Stepwise edits to a minibinder against bacterial TsaE

The target is the bacterial tRNA threonylcarbamoyladenosine biosynthesis protein TsaE.

Target sequence: MRMELHVKMHSYSAEETFEAGRVVAKGLFPGSVVAFRGDLGAGKTCCAQGIAVGLGVKERSQITSPTFTLIQEYQGRLPIYHFDVYRLTCEEEIYDLGYEEYFYGKGVTLVEWAERIEAILPRDCLEITLQIEKDQSRTLRFYSCNEQYRRVLTFMNAEHV

Starting binder sequence: MTEEEREKFLKKIDEFIENAQKIEEEDVEEFYKDLLEVIEEVIAKNEKAKEVMEDLFEYIEDVPNNLRFVIRLMAKVLKRVLEQ

Computed backbone of the complex, before any changes:
Amino acid sequence: MRMELHVKMHSYSAEETFEAGRVVAKGLFPGSVVAFRGDLGAGKTCCAQGIAVGLGVKERSQITSPTFTLIQEYQGRLPIYHFDVYRLTCEEEIYDLGYEEYFYGKGVTLVEWAERIEAILPRDCLEITLQIEKDQSRTLRFYSCNEQYRRVLTFMNAEHV
Amino acid sequence: MTEEEREKFLKKIDEFIENAQKIEEEDVEEFYKDLLEVIEEVIAKNEKAKEVMEDLFEYIEDVPNNLRFVIRLMAKVLKRVLEQ
Repeated sequence: MRMELHVKMHSYSAEETFEAGRVVAKGLFPGSVVAFRGDLGAGKTCCAQGIAVGLGVKERSQITSPTFTLIQEYQGRLPIYHFDVYRLTCEEEIYDLGYEEYFYGKGVTLVEWAERIEAILPRDCLEITLQIEKDQSRTLRFYSCNEQYRRVLTFMNAEHV
Repeated sequence: MTEEEREKFLKKIDEFIENAQKIEEEDVEEFYKDLLEVIEEVIAKNEKAKEVMEDLFEYIEDVPNNLRFVIRLMAKVLKRVLEQ
């Protein structure tokens, strides 16, 4: 066993969730796909903002969830393709966008509500699940079978018994 | 590094993890510097910890403004290395 595939960390605030995203960004590469899961208000957009800023987007306020437009593009040190598939009613909508050019391109793709498109997500994507705890803190769980995310998984792996 | 030294370092590291959210804002920078001193002591005695922590410093070279988060991150990574 060379790499732990599932790791978790704890976040005590929206600002910590944002900073976790900035740290994740350091380990992303051309063709990275980051799939977010979690309930409404769990911090998916906040973490996505952290990633975009960590990739060099200057203004956090430019990064908003594209709930109605499906996709928004930003430019950091890599192109950033930000999807929100919450409103997706069938997968044909995302096929019509030509999602393959984004998922298998040379930018970084961020997918909010990724559980709605399981069938087309790259199997080796980086999955980030945000869970709201009873004290309103968050547990962030990270998973990937792709060793290119090793530094992300190594450094975000901060929880022990 | 001896097992006794390792256990002493783990106790110190746990204090950083447990207290990062409790320390007063005016003391956070000093708390961070105290952690850096512990890291230096550990890496002088443990080559695997040196390798991992130098990689972490390079990885997060653009340190976020949230020092409490950075303290917890660094301390937990160091702890994980010492527990291996």

Every structure and every binding outcome below comes from computation; none was measured in the laboratory.

1. In the V63I variant, the binder's hold on the target is predicted to be weaker than that of the starting design, which serves as the first reference and stays in place. V63 lies in the loop before the binder's helix 4 and has no lasting contact with the target. Isoleucine is only slightly larger and equally nonpolar, and its placement in the variant is unsettled. The contacts therefore do not explain the loss.

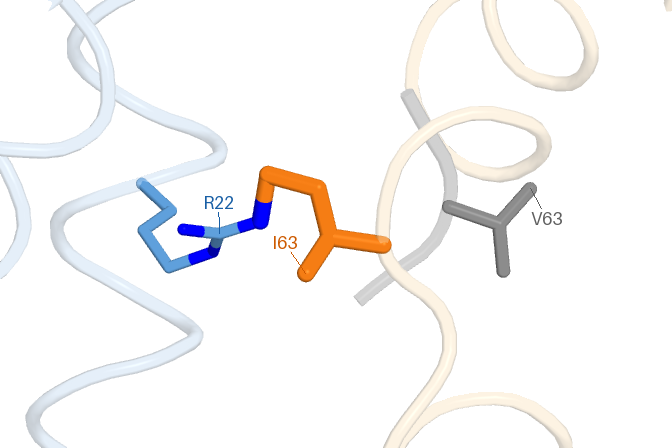
Close-up of V63I on the binder, with the old side chain in gray, the new one in orange and target residue R22 in blue. These views use one predicted model apiece and draw its polar contacts as dashes; the text follows the consensus of the predictions, so the two can differ.

2. Tried V52K + L56F + Y59H + F69E; binding to the target drops sharply, per model, and the reference stands. The first three edits sit on helix 3. There V52 only grazes the target's F155, L56 packs against it, and Y59 hydrogen-bonds to the backbone of V23 and G27 while covering V23, K26, G27, R151 and F155. On helix 4, F69 rests among the target's M9, E16, E19 and A20. None of the replacements settles into a reliable position. A likely contributor is F69E, which brings a negative charge towards two target glutamates, but the four edits cannot be separated.

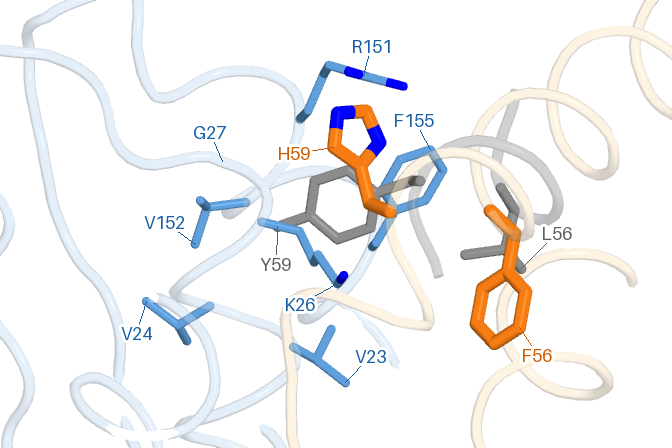
Close-up of Y59H and L56F on the binder, with the variant laid onto the earlier design's pose, near target residues V23, V24, K26, G27, R151, V152 and F155.

3. The L56Y + L73R variant's affinity probably sinks below the reference, which is kept. In the reference, L56 on helix 3 packs on the target's F155, and L73 on helix 4 packs on the target's V23. Neither new side chain has a dependable modelled position. The loss may come partly from L73R, since arginine puts a charge where a nonpolar leucine met a nonpolar valine. The step does not show how much L56Y adds.

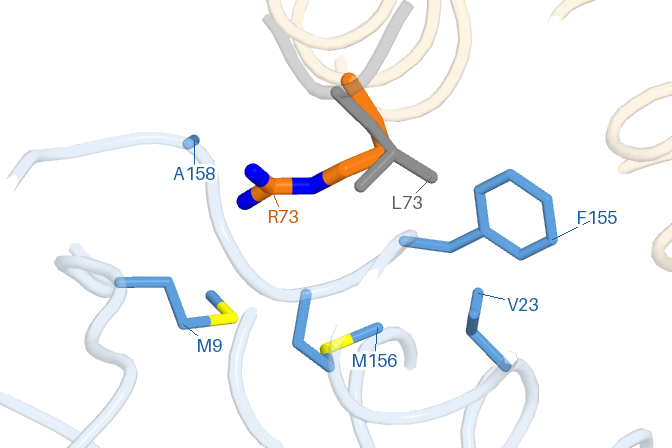
Close-up of L73R on the binder, near target residues M9, V23, F155, M156 and A158.

4. Entry note: the P64W + R72F variant of this binder is predicted to bind the target far less tightly than the reference, which does not change. P64, in the loop before helix 4, makes only slight contact with the target's E19 and R22. R72, on helix 4, does much more: it forms a salt bridge with the target's E16, hydrogen-bonds to the backbone of H10 and packs on Y12. Phenylalanine has no charge to offer E16, which plausibly accounts for part of the drop. The bulky tryptophan may matter too, and the variant's pose is too uncertain to tell.

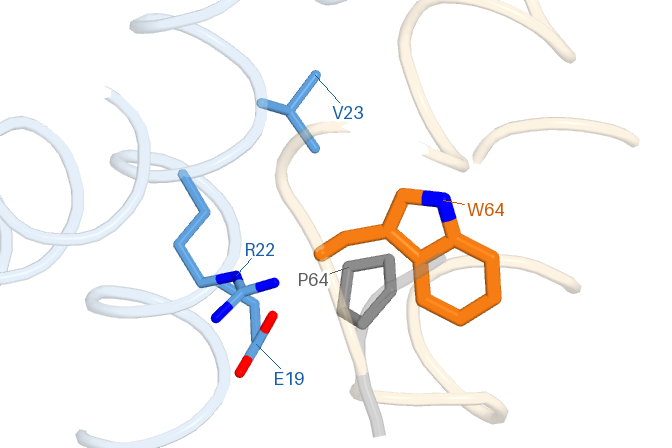
Close-up of P64W on the binder, with the variant laid onto the earlier design's pose, near target residues E19, R22 and V23.

5. For the binder in complex with the target, the L56M + F69T + R72K + K79P variant is predicted to be a strongly affinity-reducing change, and the reference remains. L56 covers the target's F155; F69 fills the space between M9, E16, E19 and A20; R72 holds E16, Y12 and the backbone of H10. K79, also on helix 4, has no lasting target contact. No new side chain is confidently placed. Threonine is much smaller than phenylalanine and not aromatic, so F69T probably gives up packing, though the other three edits share the result.

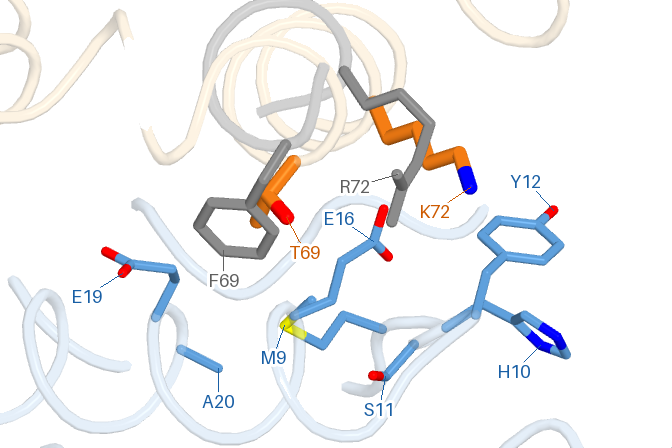
Close-up of F69T and R72K on the binder, with the variant laid onto the earlier design's pose, near target residues M9, H10, S11, Y12, E16, E19 and A20.

6. In the K76H variant, the binder's hold on the target is predicted to be stronger, and this variant becomes the new reference. K76 lies on helix 4, where it packs on the target's A158 and forms a salt bridge with E159. H76 keeps the packing on A158 but not the salt bridge. Losing an ionic contact would not by itself suggest a gain, so the listed contacts leave the improvement unexplained. Because the edit was made alone, the gain does belong to it.

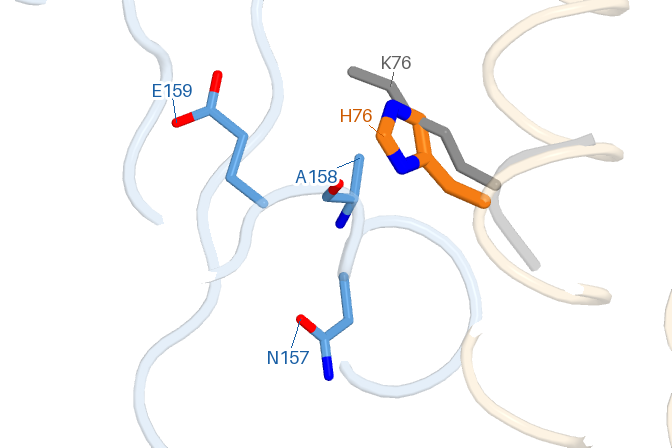
Close-up of K76H on the binder, near target residues N157, A158 and E159.

7. Tried D55S + L56K + F69Y + E83V on the H76 reference; binding to the target drops sharply, per model, and the reference is retained. On helix 3, D55 forms a salt bridge with the target's R151 and packs on F155, beside L56. On helix 4, F69 packs on M9, E16, E19 and A20, while E83 has no steady target contact. The replacements have no reliable placement. Serine lacks the negative charge that D55 presents to R151, a probable part of the loss, but the step isolates none of its edits.

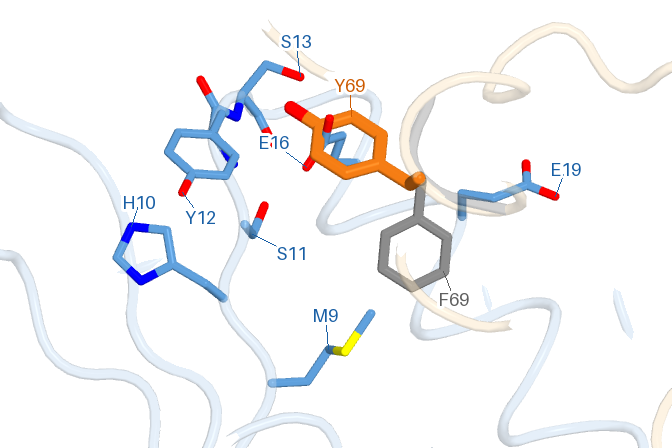
Close-up of F69Y on the binder, with the variant laid onto the earlier design's pose, near target residues M9, H10, S11, Y12, S13, E16 and E19.

8. The V52I + I60A + P64M + R72Q variant's affinity probably sinks far below the reference, which is unchanged. V52 and I60 are on helix 3, the first touching the target's F155 lightly and the second packing on V23. P64 brushes E19 from the loop, and R72 reaches E16, Y12 and the backbone of H10 from helix 4. The new contacts cannot be read with confidence. Glutamine is polar but uncharged, so R72Q likely forfeits the salt bridge with E16; the smaller alanine at position 60 may also cost some packing.

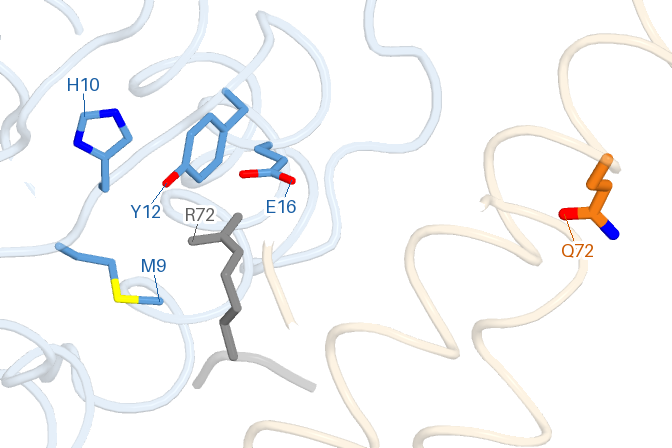
Close-up of R72Q on the binder, with the variant laid onto the earlier design's pose, near target residues M9, H10, Y12 and E16.

9. Entry note: the Q21E variant of this binder is predicted to bind the target less tightly than the reference, which is kept. Q21, on helix 1, packs on the target's Y12. E21 retains that packing but places its negative charge close to the target's E16, also negative. Repulsion between the two is the likely reason for the loss, and with a single edit nothing else competes for the blame.

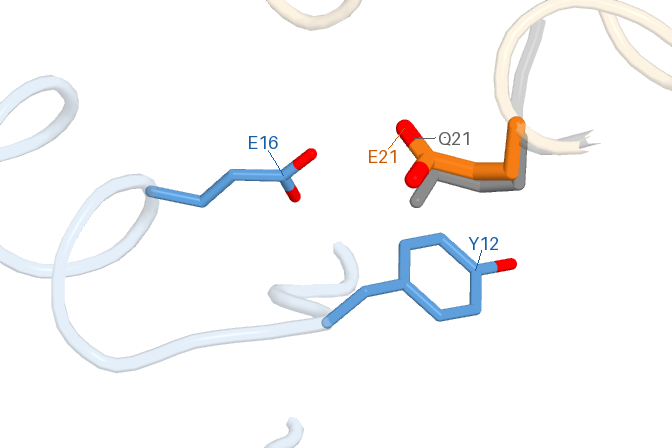
Close-up of Q21E on the binder, near target residues Y12 and E16.

10. For the binder in complex with the target, the L56I + V77M variant is predicted to be a strongly affinity-reducing change, so the reference stays. L56 on helix 3 and V77 on helix 4 both pack on the target's F155. Both replacements are nonpolar as well, yet neither is confidently placed. The change in side-chain shape and size around F155 may upset the fit, though the contacts cannot confirm this or divide the effect between the two positions.

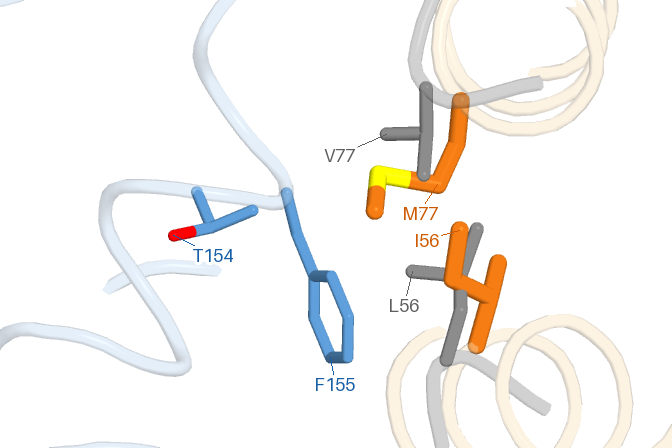
Close-up of V77M and L56I on the binder, near target residues T154 and F155.

11. In the N65M + R80N variant, the binder's hold on the target is predicted to be stronger, and the variant, still carrying H76, becomes the new reference. N65, in the loop before helix 4, only skims the target's E19 and R22; M65 packs on E19 and V23. R80, on helix 4, hydrogen-bonds to the backbone of T154 and N157 and packs on N157, whereas N80 keeps only a hydrogen bond to the backbone of N157. Nearby, V63 now packs on R22 and K26, and the backbone of P64 hydrogen-bonds to R22. The gain plausibly reflects the larger, nonpolar M65 filling out the loop contact, but the two edits were not tested apart.

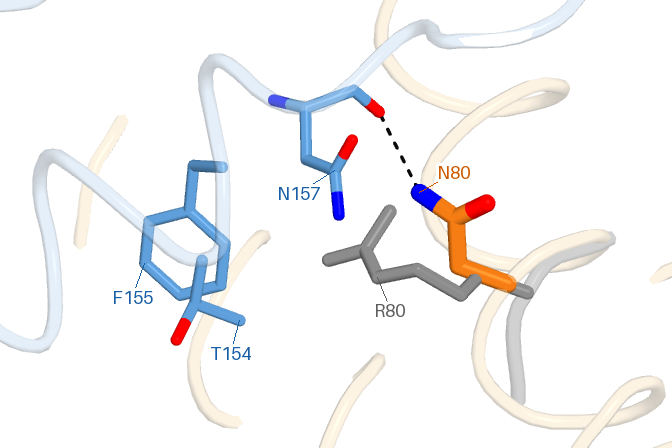
Close-up of R80N on the binder, near target residues T154, F155 and N157.

12. Tried A20V + Q21E; binding to the target drops sharply, per model, and the reference holds its place. A20, on helix 1, has no lasting target contact, and neither does V20. E21 again packs on the target's Y12 with its negative charge near E16, which probably contributes, as in step 9. A hydrogen bond from the binder's N66 to the target's E19 also disappears. The contacts do not show what A20V itself does.

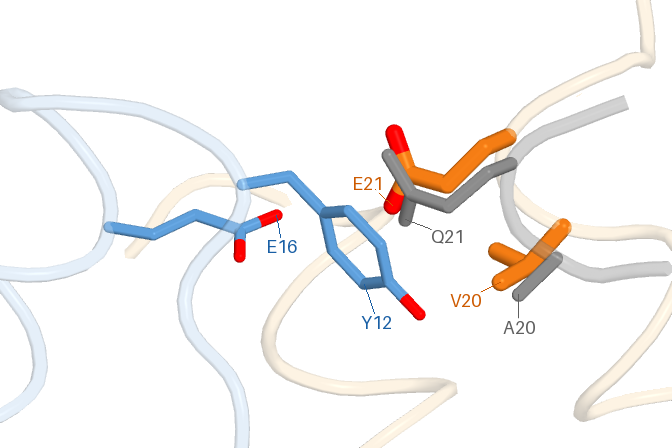
Close-up of Q21E and A20V on the binder, near target residues Y12 and E16.

13. The D55E + L56Y + D62R + F69I variant's affinity probably sinks far below the reference, which carries on unchanged. D55 pairs with the target's R151 and touches F155, L56 packs on F155, D62 in the loop forms a salt bridge with K26, and F69 sits against M9, E16, E19 and A20. None of the new side chains is reliably positioned. D62R reverses the charge facing the target's K26, so repulsion is a reasonable suspect, but four edits share the outcome.

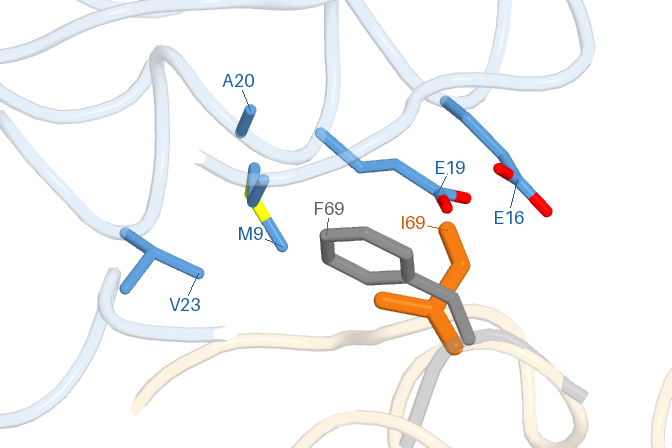
Close-up of F69I on the binder, with the variant laid onto the earlier design's pose, near target residues M9, E16, E19, A20 and V23.

14. Entry note: the I17Q + R72F variant of this binder is predicted to bind the target far less tightly than the reference, which remains. I17, on helix 1, has no steady target contact. R72 still forms its salt bridge with the target's E16, packs on Y12 and hydrogen-bonds to the backbone of H10. The variant's contacts are unsettled. As in step 4, an uncharged phenylalanine cannot replace the ionic contact with E16, which probably matters here, although I17Q may also contribute.

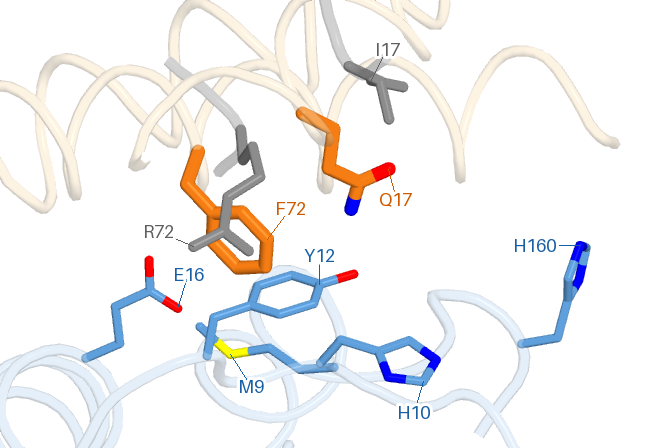
Close-up of R72F and I17Q on the binder, near target residues M9, H10, Y12, E16 and H160.

15. For the binder in complex with the target, the Q21G + P64K variant is predicted to be an affinity-reducing change, and the reference is kept. Q21 packs on the target's Y12, while G21 makes no lasting contact. K64 keeps the backbone hydrogen bond to R22 but loses the packing that P64 had there. The hydrogen bond from N66 to the target's E19 is lost, and the binder's E83 comes near the like-charged E159. Glycine has no side chain to cover Y12, a likely part of the cost.

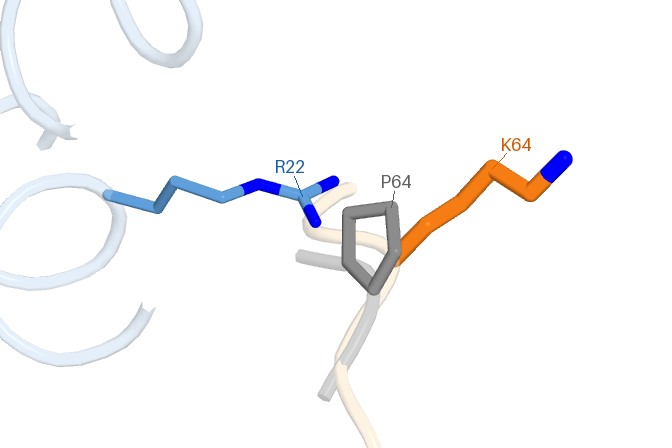
Close-up of P64K on the binder, near target residue R22.

16. In the F16I + I43K + V63I + L73M variant, the binder's hold on the target is predicted to be stronger, and it becomes the new reference. F16 on helix 1 and I43 on helix 2 have no steady target contact before or after. V63 packs on the target's R22 and K26; I63 does so too and adds V23. L73 lightly touches M9 and F155, while M73 packs on V23. The hydrogen bond from N66 to E19 is lost. Extra nonpolar contact with V23 may outweigh that loss, but no single edit can claim the gain.

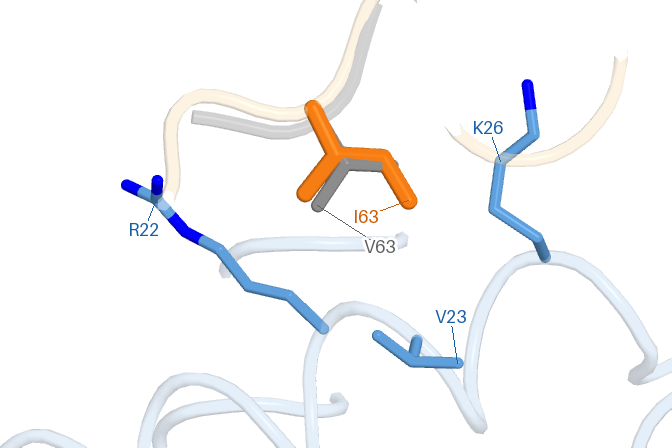
Close-up of V63I on the binder, near target residues R22, V23 and K26.

17. Tried D55E; binding to the target holds about steady, per model, and the reference keeps D55. On helix 3, D55 forms a salt bridge with the target's R151 and packs on F155. E55 forms its salt bridge with R150 instead and packs on R151 and F155. Glutamate carries the same negative charge on a slightly longer side chain, which probably explains why little changes.

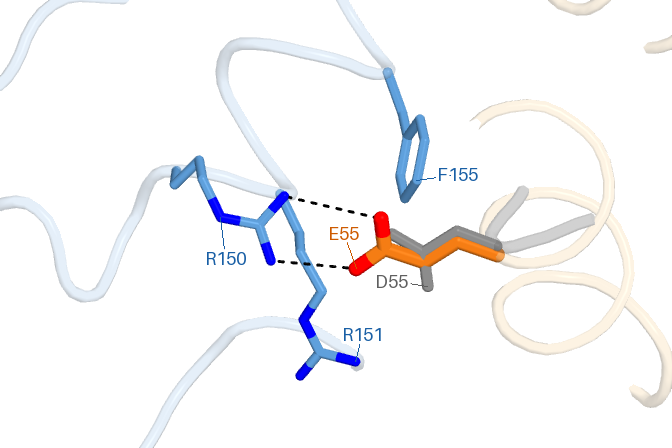
Close-up of D55E on the binder, near target residues R150, R151 and F155.

The overall best design is the reference set in step 16. It carries K76H, N65M, R80N, F16I, I43K, V63I and L73M, and its predicted binding is far stronger than that of the starting design.

Final binder sequence: MTEEEREKFLKKIDEIIENAQKIEEEDVEEFYKDLLEVIEEVKAKNEKAKEVMEDLFEYIEDIPMNLRFVIRMMAHVLKNVLEQ

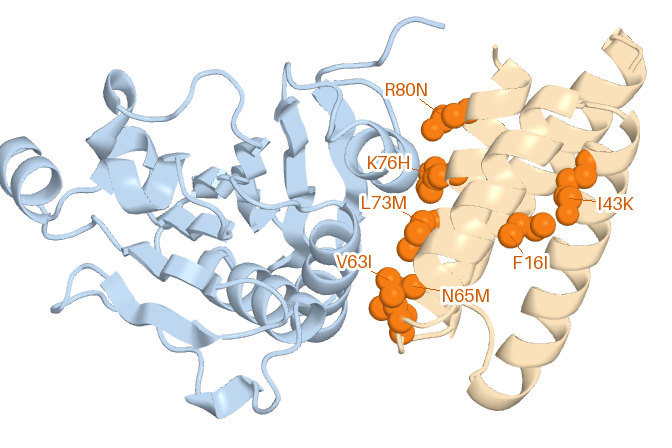
The whole final complex, with the target in pale blue, the binder in pale orange and the side chains that differ from the start shown as orange spheres.

What this target wants from a binder, as far as the predictions go, is a nonpolar core ringed by well-matched charges. The core meets the target's V23 and F155. L56 and V77 pack on F155, and Y59 spans both residues while hydrogen-bonding to the backbone of V23 and G27. Every variant that replaces L56 is predicted to lose affinity, whether the newcomer is aromatic, charged or nonpolar, but always alongside other edits. Keeping leucine is therefore favored, not proven necessary. F69, set among M9, E16, E19 and A20, has a similar history: glutamate, threonine, tyrosine and isoleucine all appear only in losing combinations.

Charge should complement the target. R72 faces E16, D62 faces K26, and D55 faces R151. At position 55, glutamate alone does about as well as aspartate, so a negative charge appears to matter more than exact length. Every variant that changes R72 fares far worse, including one that keeps a positive charge as lysine, though never as a lone edit. Position 21 sits near Y12 and E16, and there the predictions favor an uncharged side chain able to cover Y12; glutamate costs affinity even by itself.

The loop before helix 4 and the far part of that helix leave more room for improvement. Methionine at 65 and 73 and isoleucine at 63 add nonpolar contact around V23 in the best design, but each arrives with other edits, and V63I alone is predicted to weaken the starting design. Its value may depend on its surroundings. Histidine at 76 is favored on its own evidence, even though its contacts do not say why. The predictions advise against negative charge near E16, positive charge near K26, and disturbing L56, F69 or R72 without testing each change alone.